Researcher: The target is a Roadblock/LAMTOR2 domain-containing protein from Nannocystis.

Target sequence: MAEIFSGFSEFGRVLADYITREAAARGAVLSDDQGDAVDLAFDEARTTALEVQILGAQLDRAAERLSSWFQDRSRGPCEILIEASHGRLCCAFVGGAYVLAVVSEPAQGDDEARTAEAERVLAGFRDLRRDIEALLQA

Starting binder sequence: MRVNVPVLNEDGEFEDVEADLDVYYSSDGDLIYEVDVSDDYSIFFSRHYPDEEVEAVREGNYLFIYTSSGELLAKVFIV

Modeller: Every structure and outcome here is computed, with no lab measurement behind it.

Researcher: Binder Val35 touches target Trp69, Phe45 sits among target Leu66, Trp69, Phe70, Cys78 and Ile80, and Tyr49 grazes target Asp72 and Ser74. Gain, loss or no change from p.Val35Pro, p.Phe45Leu and p.Tyr49Phe?

Modeller: A large predicted loss. No reliable pose emerges. Proline may disrupt its strand, though the edits can't be separated.

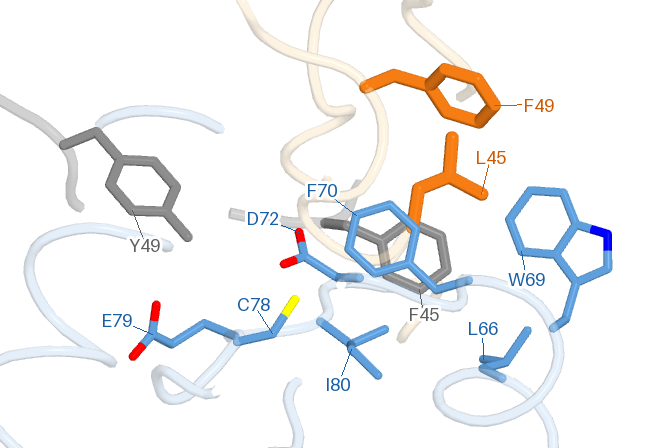
Edits p.Phe45Leu and p.Tyr49Phe, overlaid on the earlier pose near target Trp69 and Asp72, with old side chains gray, new ones orange and target residues blue. These views use one predicted model apiece and draw its polar contacts as dashes; only those that persist from model to model count as bonds in the text.

Researcher: Binder Ser26 touches target Glu119. How do p.Ser26Thr and, in that hydrophobic patch, p.Phe45Met alter the interaction?

Modeller: It is predicted to strengthen, making this the baseline. Thr26 keeps target Glu119, which binder Tyr24 now hydrogen-bonds. Met45 lies against target Trp69, Phe70 and Ile80, where its flexibility may help.

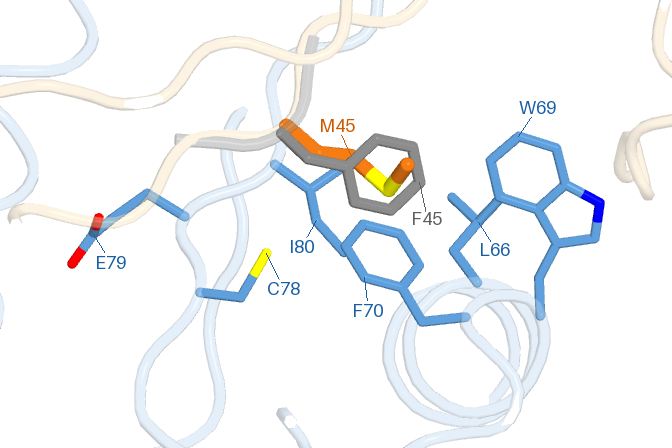
Edit p.Phe45Met beside target Trp69, Phe70 and Ile80.

Researcher: Binder Val5 and Pro6 rest on target Trp69, the proline also on target Arg65 and Leu66. Do p.Val5Met and p.Pro6Trp leave binding intact?

Modeller: No, predicted binding falls sharply, with no dependable pose. The larger side chains may crowd the target helix.

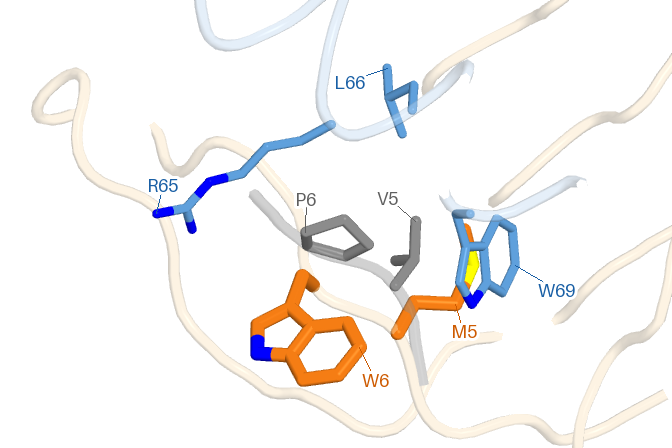
Edits p.Val5Met and p.Pro6Trp with target Arg65, Leu66 and Trp69.

Researcher: Binder Thr26, Asp40 and Arg47 meet target Glu119, Ser85 and Ser74, respectively. Gain, loss or no change from p.Thr26Arg, p.Asp40Trp and p.Arg47Val?

Modeller: A heavy computed loss. The binder's placement is too uncertain for contacts to explain it.

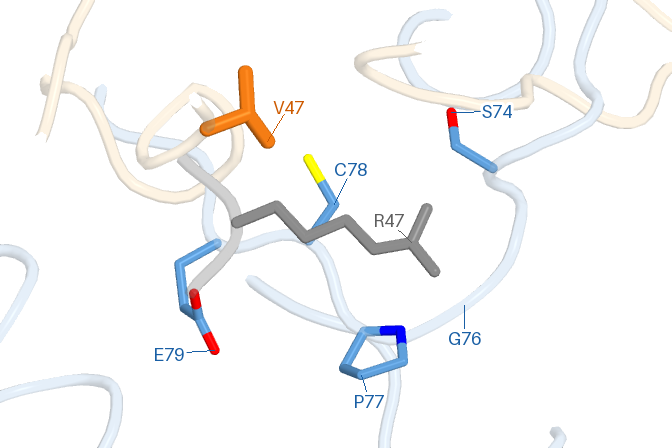
Edit p.Arg47Val, overlaid on the earlier pose near target Ser74 and Gly76.

Researcher: What do p.Thr26Asn, p.Val35Met and p.Asp40Ser, at positions touching target Glu119, Trp69 and Ser85, do to the interaction?

Modeller: It weakens in the prediction. Each keeps its partner, but Ser40 retains only the backbone hydrogen bond to target Ser85. Reduced packing might contribute.

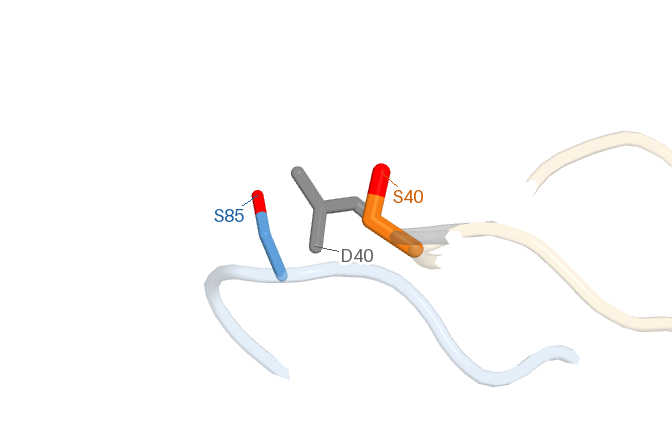
Edit p.Asp40Ser beside target Ser85.

Researcher: Binder Val5 touches target Trp69, Asp36 has no steady partner, and Ser42 pairs backbones with target Glu83. Does binding survive p.Val5Ile, p.Asp36Pro and p.Ser42Ile?

Modeller: Yes, it is predicted to improve, and this becomes the baseline. Ile5 adds target Leu66, Ile42 keeps the pairing, and Pro36 stays off the interface. Binder Leu21 replaces Val35 against target Trp69. Fuller hydrophobic packing may explain the gain.

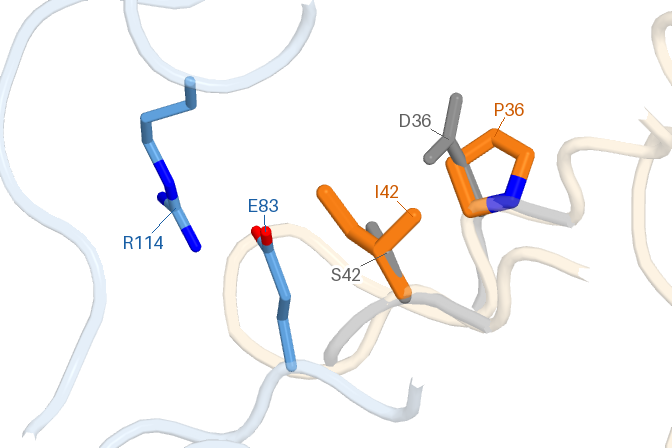
Edits p.Ser42Ile and p.Asp36Pro with target Glu83 and Arg114.

Researcher: Binder Phe14 covers target Arg61, Ala62 and Arg65, Asp39 grazes target Arg114, and Ile42 pairs with target Glu83. Gain, loss or no change from p.Phe14Ile, p.Asp39Asn and p.Ile42Leu?

Modeller: A large modelled loss, without a trustworthy pose. Removing the aromatic ring is one possible cause.

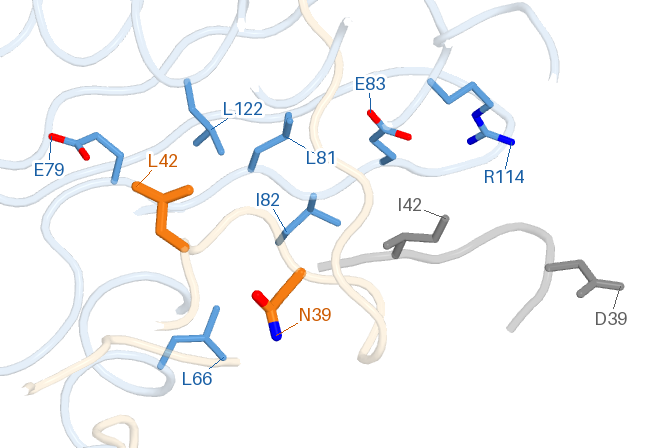
Edits p.Ile42Leu and p.Asp39Asn, overlaid on the earlier pose near target Glu83 and Arg114.

Researcher: Binder Tyr25 lacks a steady contact, Glu34 brushes target Thr115, and Phe44 meets target Leu81, Glu83 and Ala118. How do p.Tyr25Met, p.Glu34Lys and p.Phe44Tyr change the interaction?

Modeller: It is enhanced in the prediction, so all three join the baseline. Lys34 forms a salt bridge with target Asp111, and both Lys34 and Tyr44 hydrogen-bond to target Thr115. Met25 remains uninvolved. The complementary charge and added hydroxyl plausibly suit this helix, though neither is tested alone.

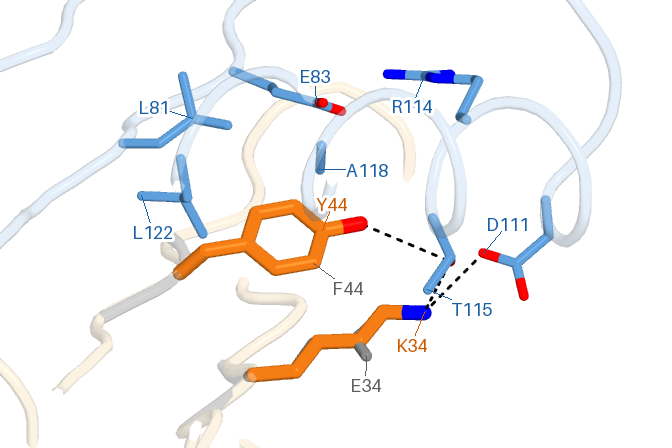
Edits p.Phe44Tyr and p.Glu34Lys with target Leu81, Asp111 and Thr115.

Researcher: Binder Ile5 contacts target Leu66 and Trp69, Tyr33 meets target Phe70, and Tyr44 pairs backbones with target Leu81. Do p.Ile5Met, p.Tyr33Phe and p.Tyr44Pro preserve binding?

Modeller: No, predicted binding is badly impaired, and no clear pose forms. Proline lacks the amide hydrogen, so it probably breaks the strand pairing.

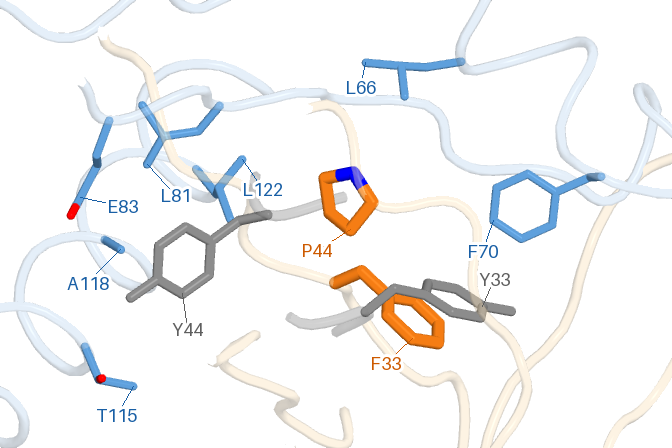
Edits p.Tyr44Pro and p.Tyr33Phe, overlaid on the earlier pose near target Leu81 and Phe70.

Researcher: Binder Phe14 covers target Arg61, Asp16 forms a salt bridge with target Arg65, and Ile32 skims target Leu122. Gain, loss or no change from p.Phe14Leu, p.Asp16Tyr and p.Ile32Tyr?

Modeller: A steep predicted loss. Leu14 misses target Arg61 and the salt bridge disappears, apparently outweighing Tyr32's new contacts with target Glu119 and Leu122.

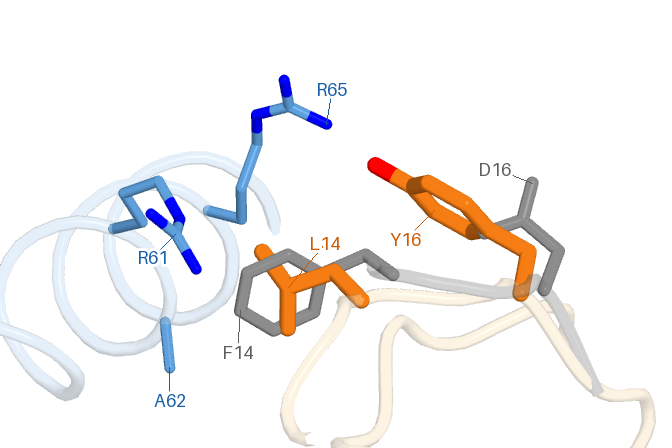
Edits p.Phe14Leu and p.Asp16Tyr with target Arg61, Ala62 and Arg65.

Researcher: Binder Asp16 holds that bridge, Tyr41 leans on target Ile82, and binder Leu73 grazes target Arg75. How do p.Asp16Asn, p.Tyr41Arg and p.Leu73Asn affect the interaction?

Modeller: The modelled interaction is diminished. Binder Asn73 gains a backbone hydrogen bond to target Gln71, but Asn16 loses the bridge and Arg41 leaves target Ile82. Lost charge pairing and hydrophobic contact may both matter.

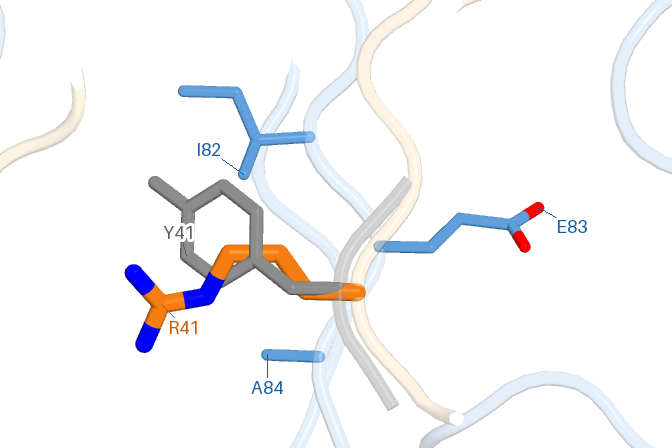
Edit p.Tyr41Arg beside target Ile82, Glu83 and Ala84.

Researcher: Binder Ile5 touches target Leu66 and Trp69, Glu13 brushes target Arg61, and Asp30 pairs charges with target Arg126. Does binding withstand p.Ile5Leu, p.Glu13Gln and p.Asp30Glu?

Modeller: No, it is predicted to drop greatly. Glu30 keeps its salt bridge, but Leu5 and Pro6 lose target Leu66, and Asp16 loses target Arg65. Leucine's different branching may unsettle this region.

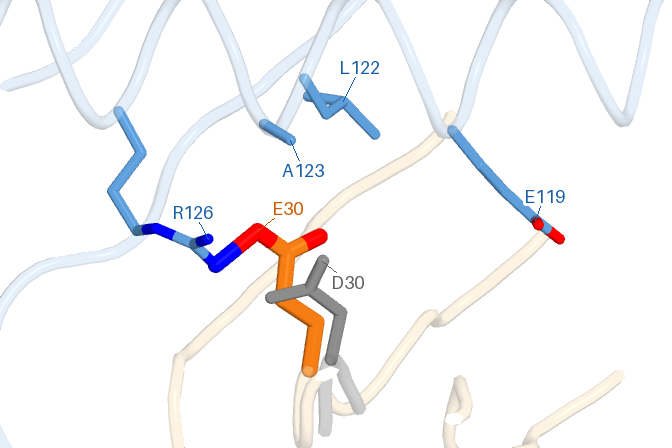
Edit p.Asp30Glu near target Leu122 and Arg126.

Researcher: Binder Ile5 and Phe14 lie along the target helix bearing Arg61 and Leu66. Gain, loss or no change from p.Ile5Leu and p.Phe14Val?

Modeller: A large computed loss. Leu5 again misses target Leu66, and Val14 misses target Arg61, suggesting that shape matters beyond hydrophobicity.

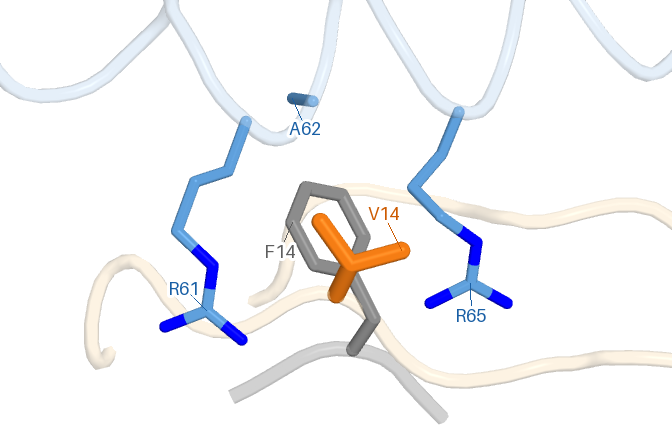
Edit p.Phe14Val with target Arg61, Ala62 and Arg65.

Researcher: Binder Asn4 makes a backbone hydrogen bond to target Trp69, and Tyr33 rests against target Phe70. How do p.Asn4Gln and p.Tyr33Glu alter the interaction?

Modeller: It is predicted to weaken severely. Both contacts persist, but binder Pro6 loses target Leu66 and Leu21 loses target Trp69. A carboxylate probably suits this hydrophobic patch poorly.

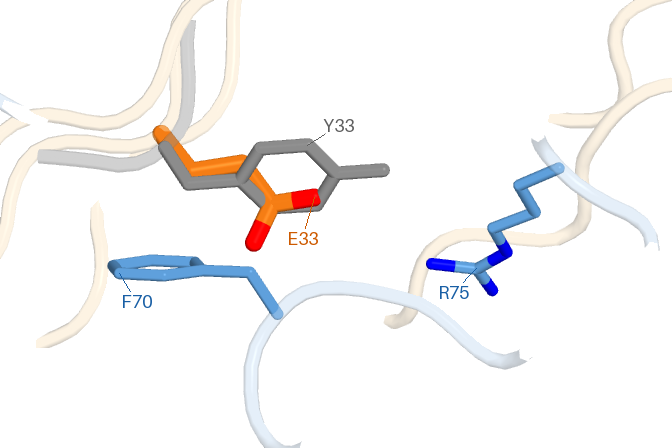
Edit p.Tyr33Glu near target Phe70 and Arg75.

Researcher: Binder Asn4 bonds to target Trp69, Ile42 to target Glu83, and Arg47 to the backbone of target Ser74 and Gly76. Do p.Asn4Asp, p.Ile42Lys and p.Arg47Gln leave binding intact?

Modeller: No, predicted binding declines. Those partners remain and Lys42 adds a salt bridge to target Asp111, while Gln47 loses target Arg75 and Met45 loses target Leu66. The contacts give no clear explanation.

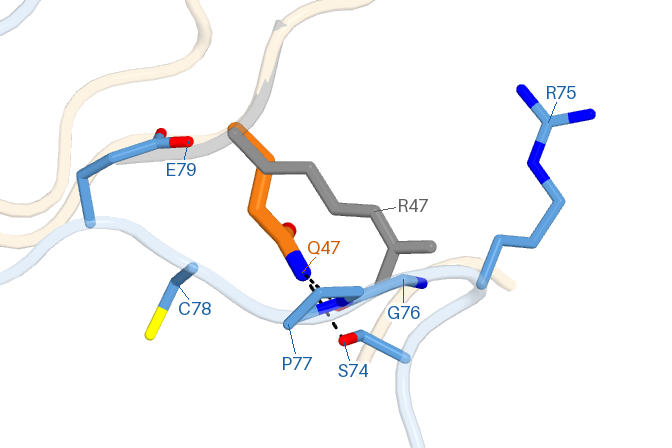
Edit p.Arg47Gln beside target Ser74, Arg75 and Gly76.

Researcher: Binder Phe14, Tyr24 and Asp30 engage target Arg61, Glu119 and Arg126, respectively. Gain, loss or no change from p.Phe14Leu, p.Tyr24Gln and p.Asp30Gly?

Modeller: A major predicted loss. Those contacts all vanish. Binder Asp28 takes over the salt bridge to target Arg126, seemingly too little to compensate.

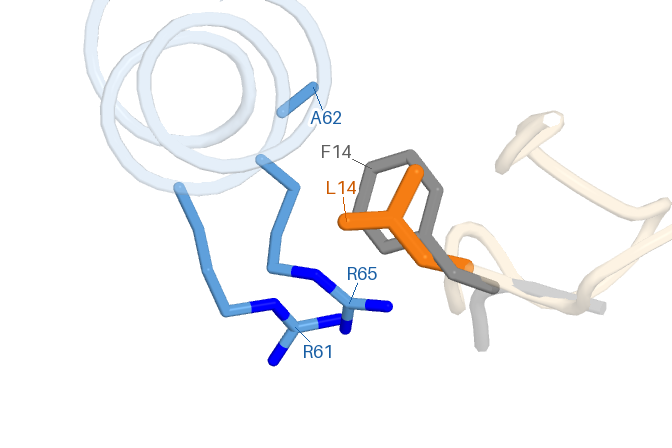
Edit p.Phe14Leu with target Arg61, Ala62 and Arg65.

Researcher: Binder Asn4 bonds to target Trp69, Ile43 lightly touches target Leu66, Leu81 and Ile82, and binder Tyr62 meets target Gln71. What do p.Asn4Arg, p.Ile43Thr and p.Tyr62Leu do to the interaction?

Modeller: It is greatly diminished in the prediction. Arg4 keeps the backbone bond, but binder Leu62 loses contact and Met45 leaves target Leu66. Thr43 may be too polar for its hydrophobic surroundings.

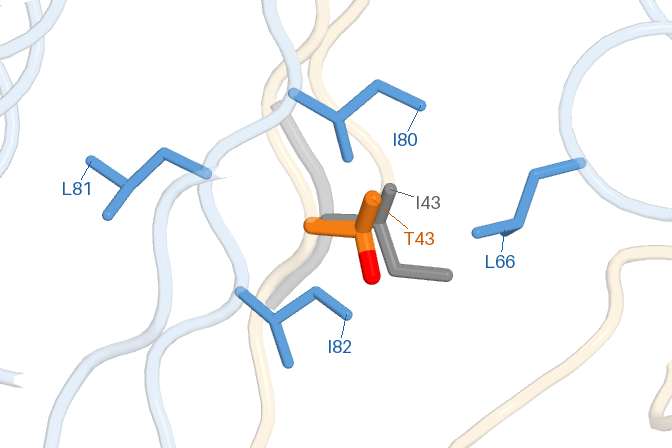
Edit p.Ile43Thr near target Leu66, Ile80 and Ile82.

Researcher: Which design is best overall?

Modeller: The one carrying p.Val5Ile, p.Tyr25Met, p.Ser26Thr, p.Glu34Lys, p.Asp36Pro, p.Ser42Ile, p.Phe44Tyr and p.Phe45Met. Its modelled interface is confident, and its predicted binding is far better than the start's.

Final binder sequence: MRVNIPVLNEDGEFEDVEADLDVYMTSDGDLIYKVPVSDDYIIYMSRHYPDEEVEAVREGNYLFIYTSSGELLAKVFIV

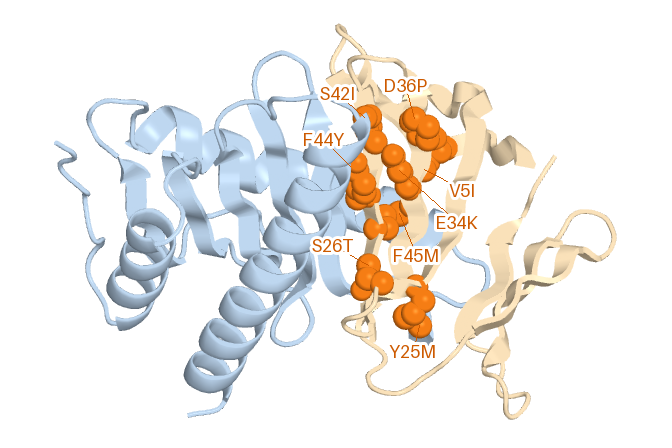
The whole final complex, target pale blue and binder pale orange, with side chains that differ from the start as orange spheres.

Researcher: What does this target want from a binder?

Modeller: The predictions favor a strand whose backbone, at binder positions 42, 44 and 46, pairs with the target strand from Cys78 to Glu83. Beside it, they favor hydrophobic cover for target Leu66, Trp69 and Phe70, supplied by binder Ile5, Pro6, Tyr33 and Met45, plus an aromatic Phe14 reaching target Arg61.

Around that core, they favor complementary polar groups: binder Asp16 and Asp30 opposite target Arg65 and Arg126, Lys34 opposite target Asp111, and Tyr24 and Tyr44 hydrogen-bonding to target Glu119 and Thr115.

Since edits come in groups, each preference is an inference. With that caution, the predictions argue against proline in the pairing strand, smaller aliphatic residues at binder position 14, leucine or methionine at 5, removing the charge at 16, and charged or small polar side chains at 33 or 43.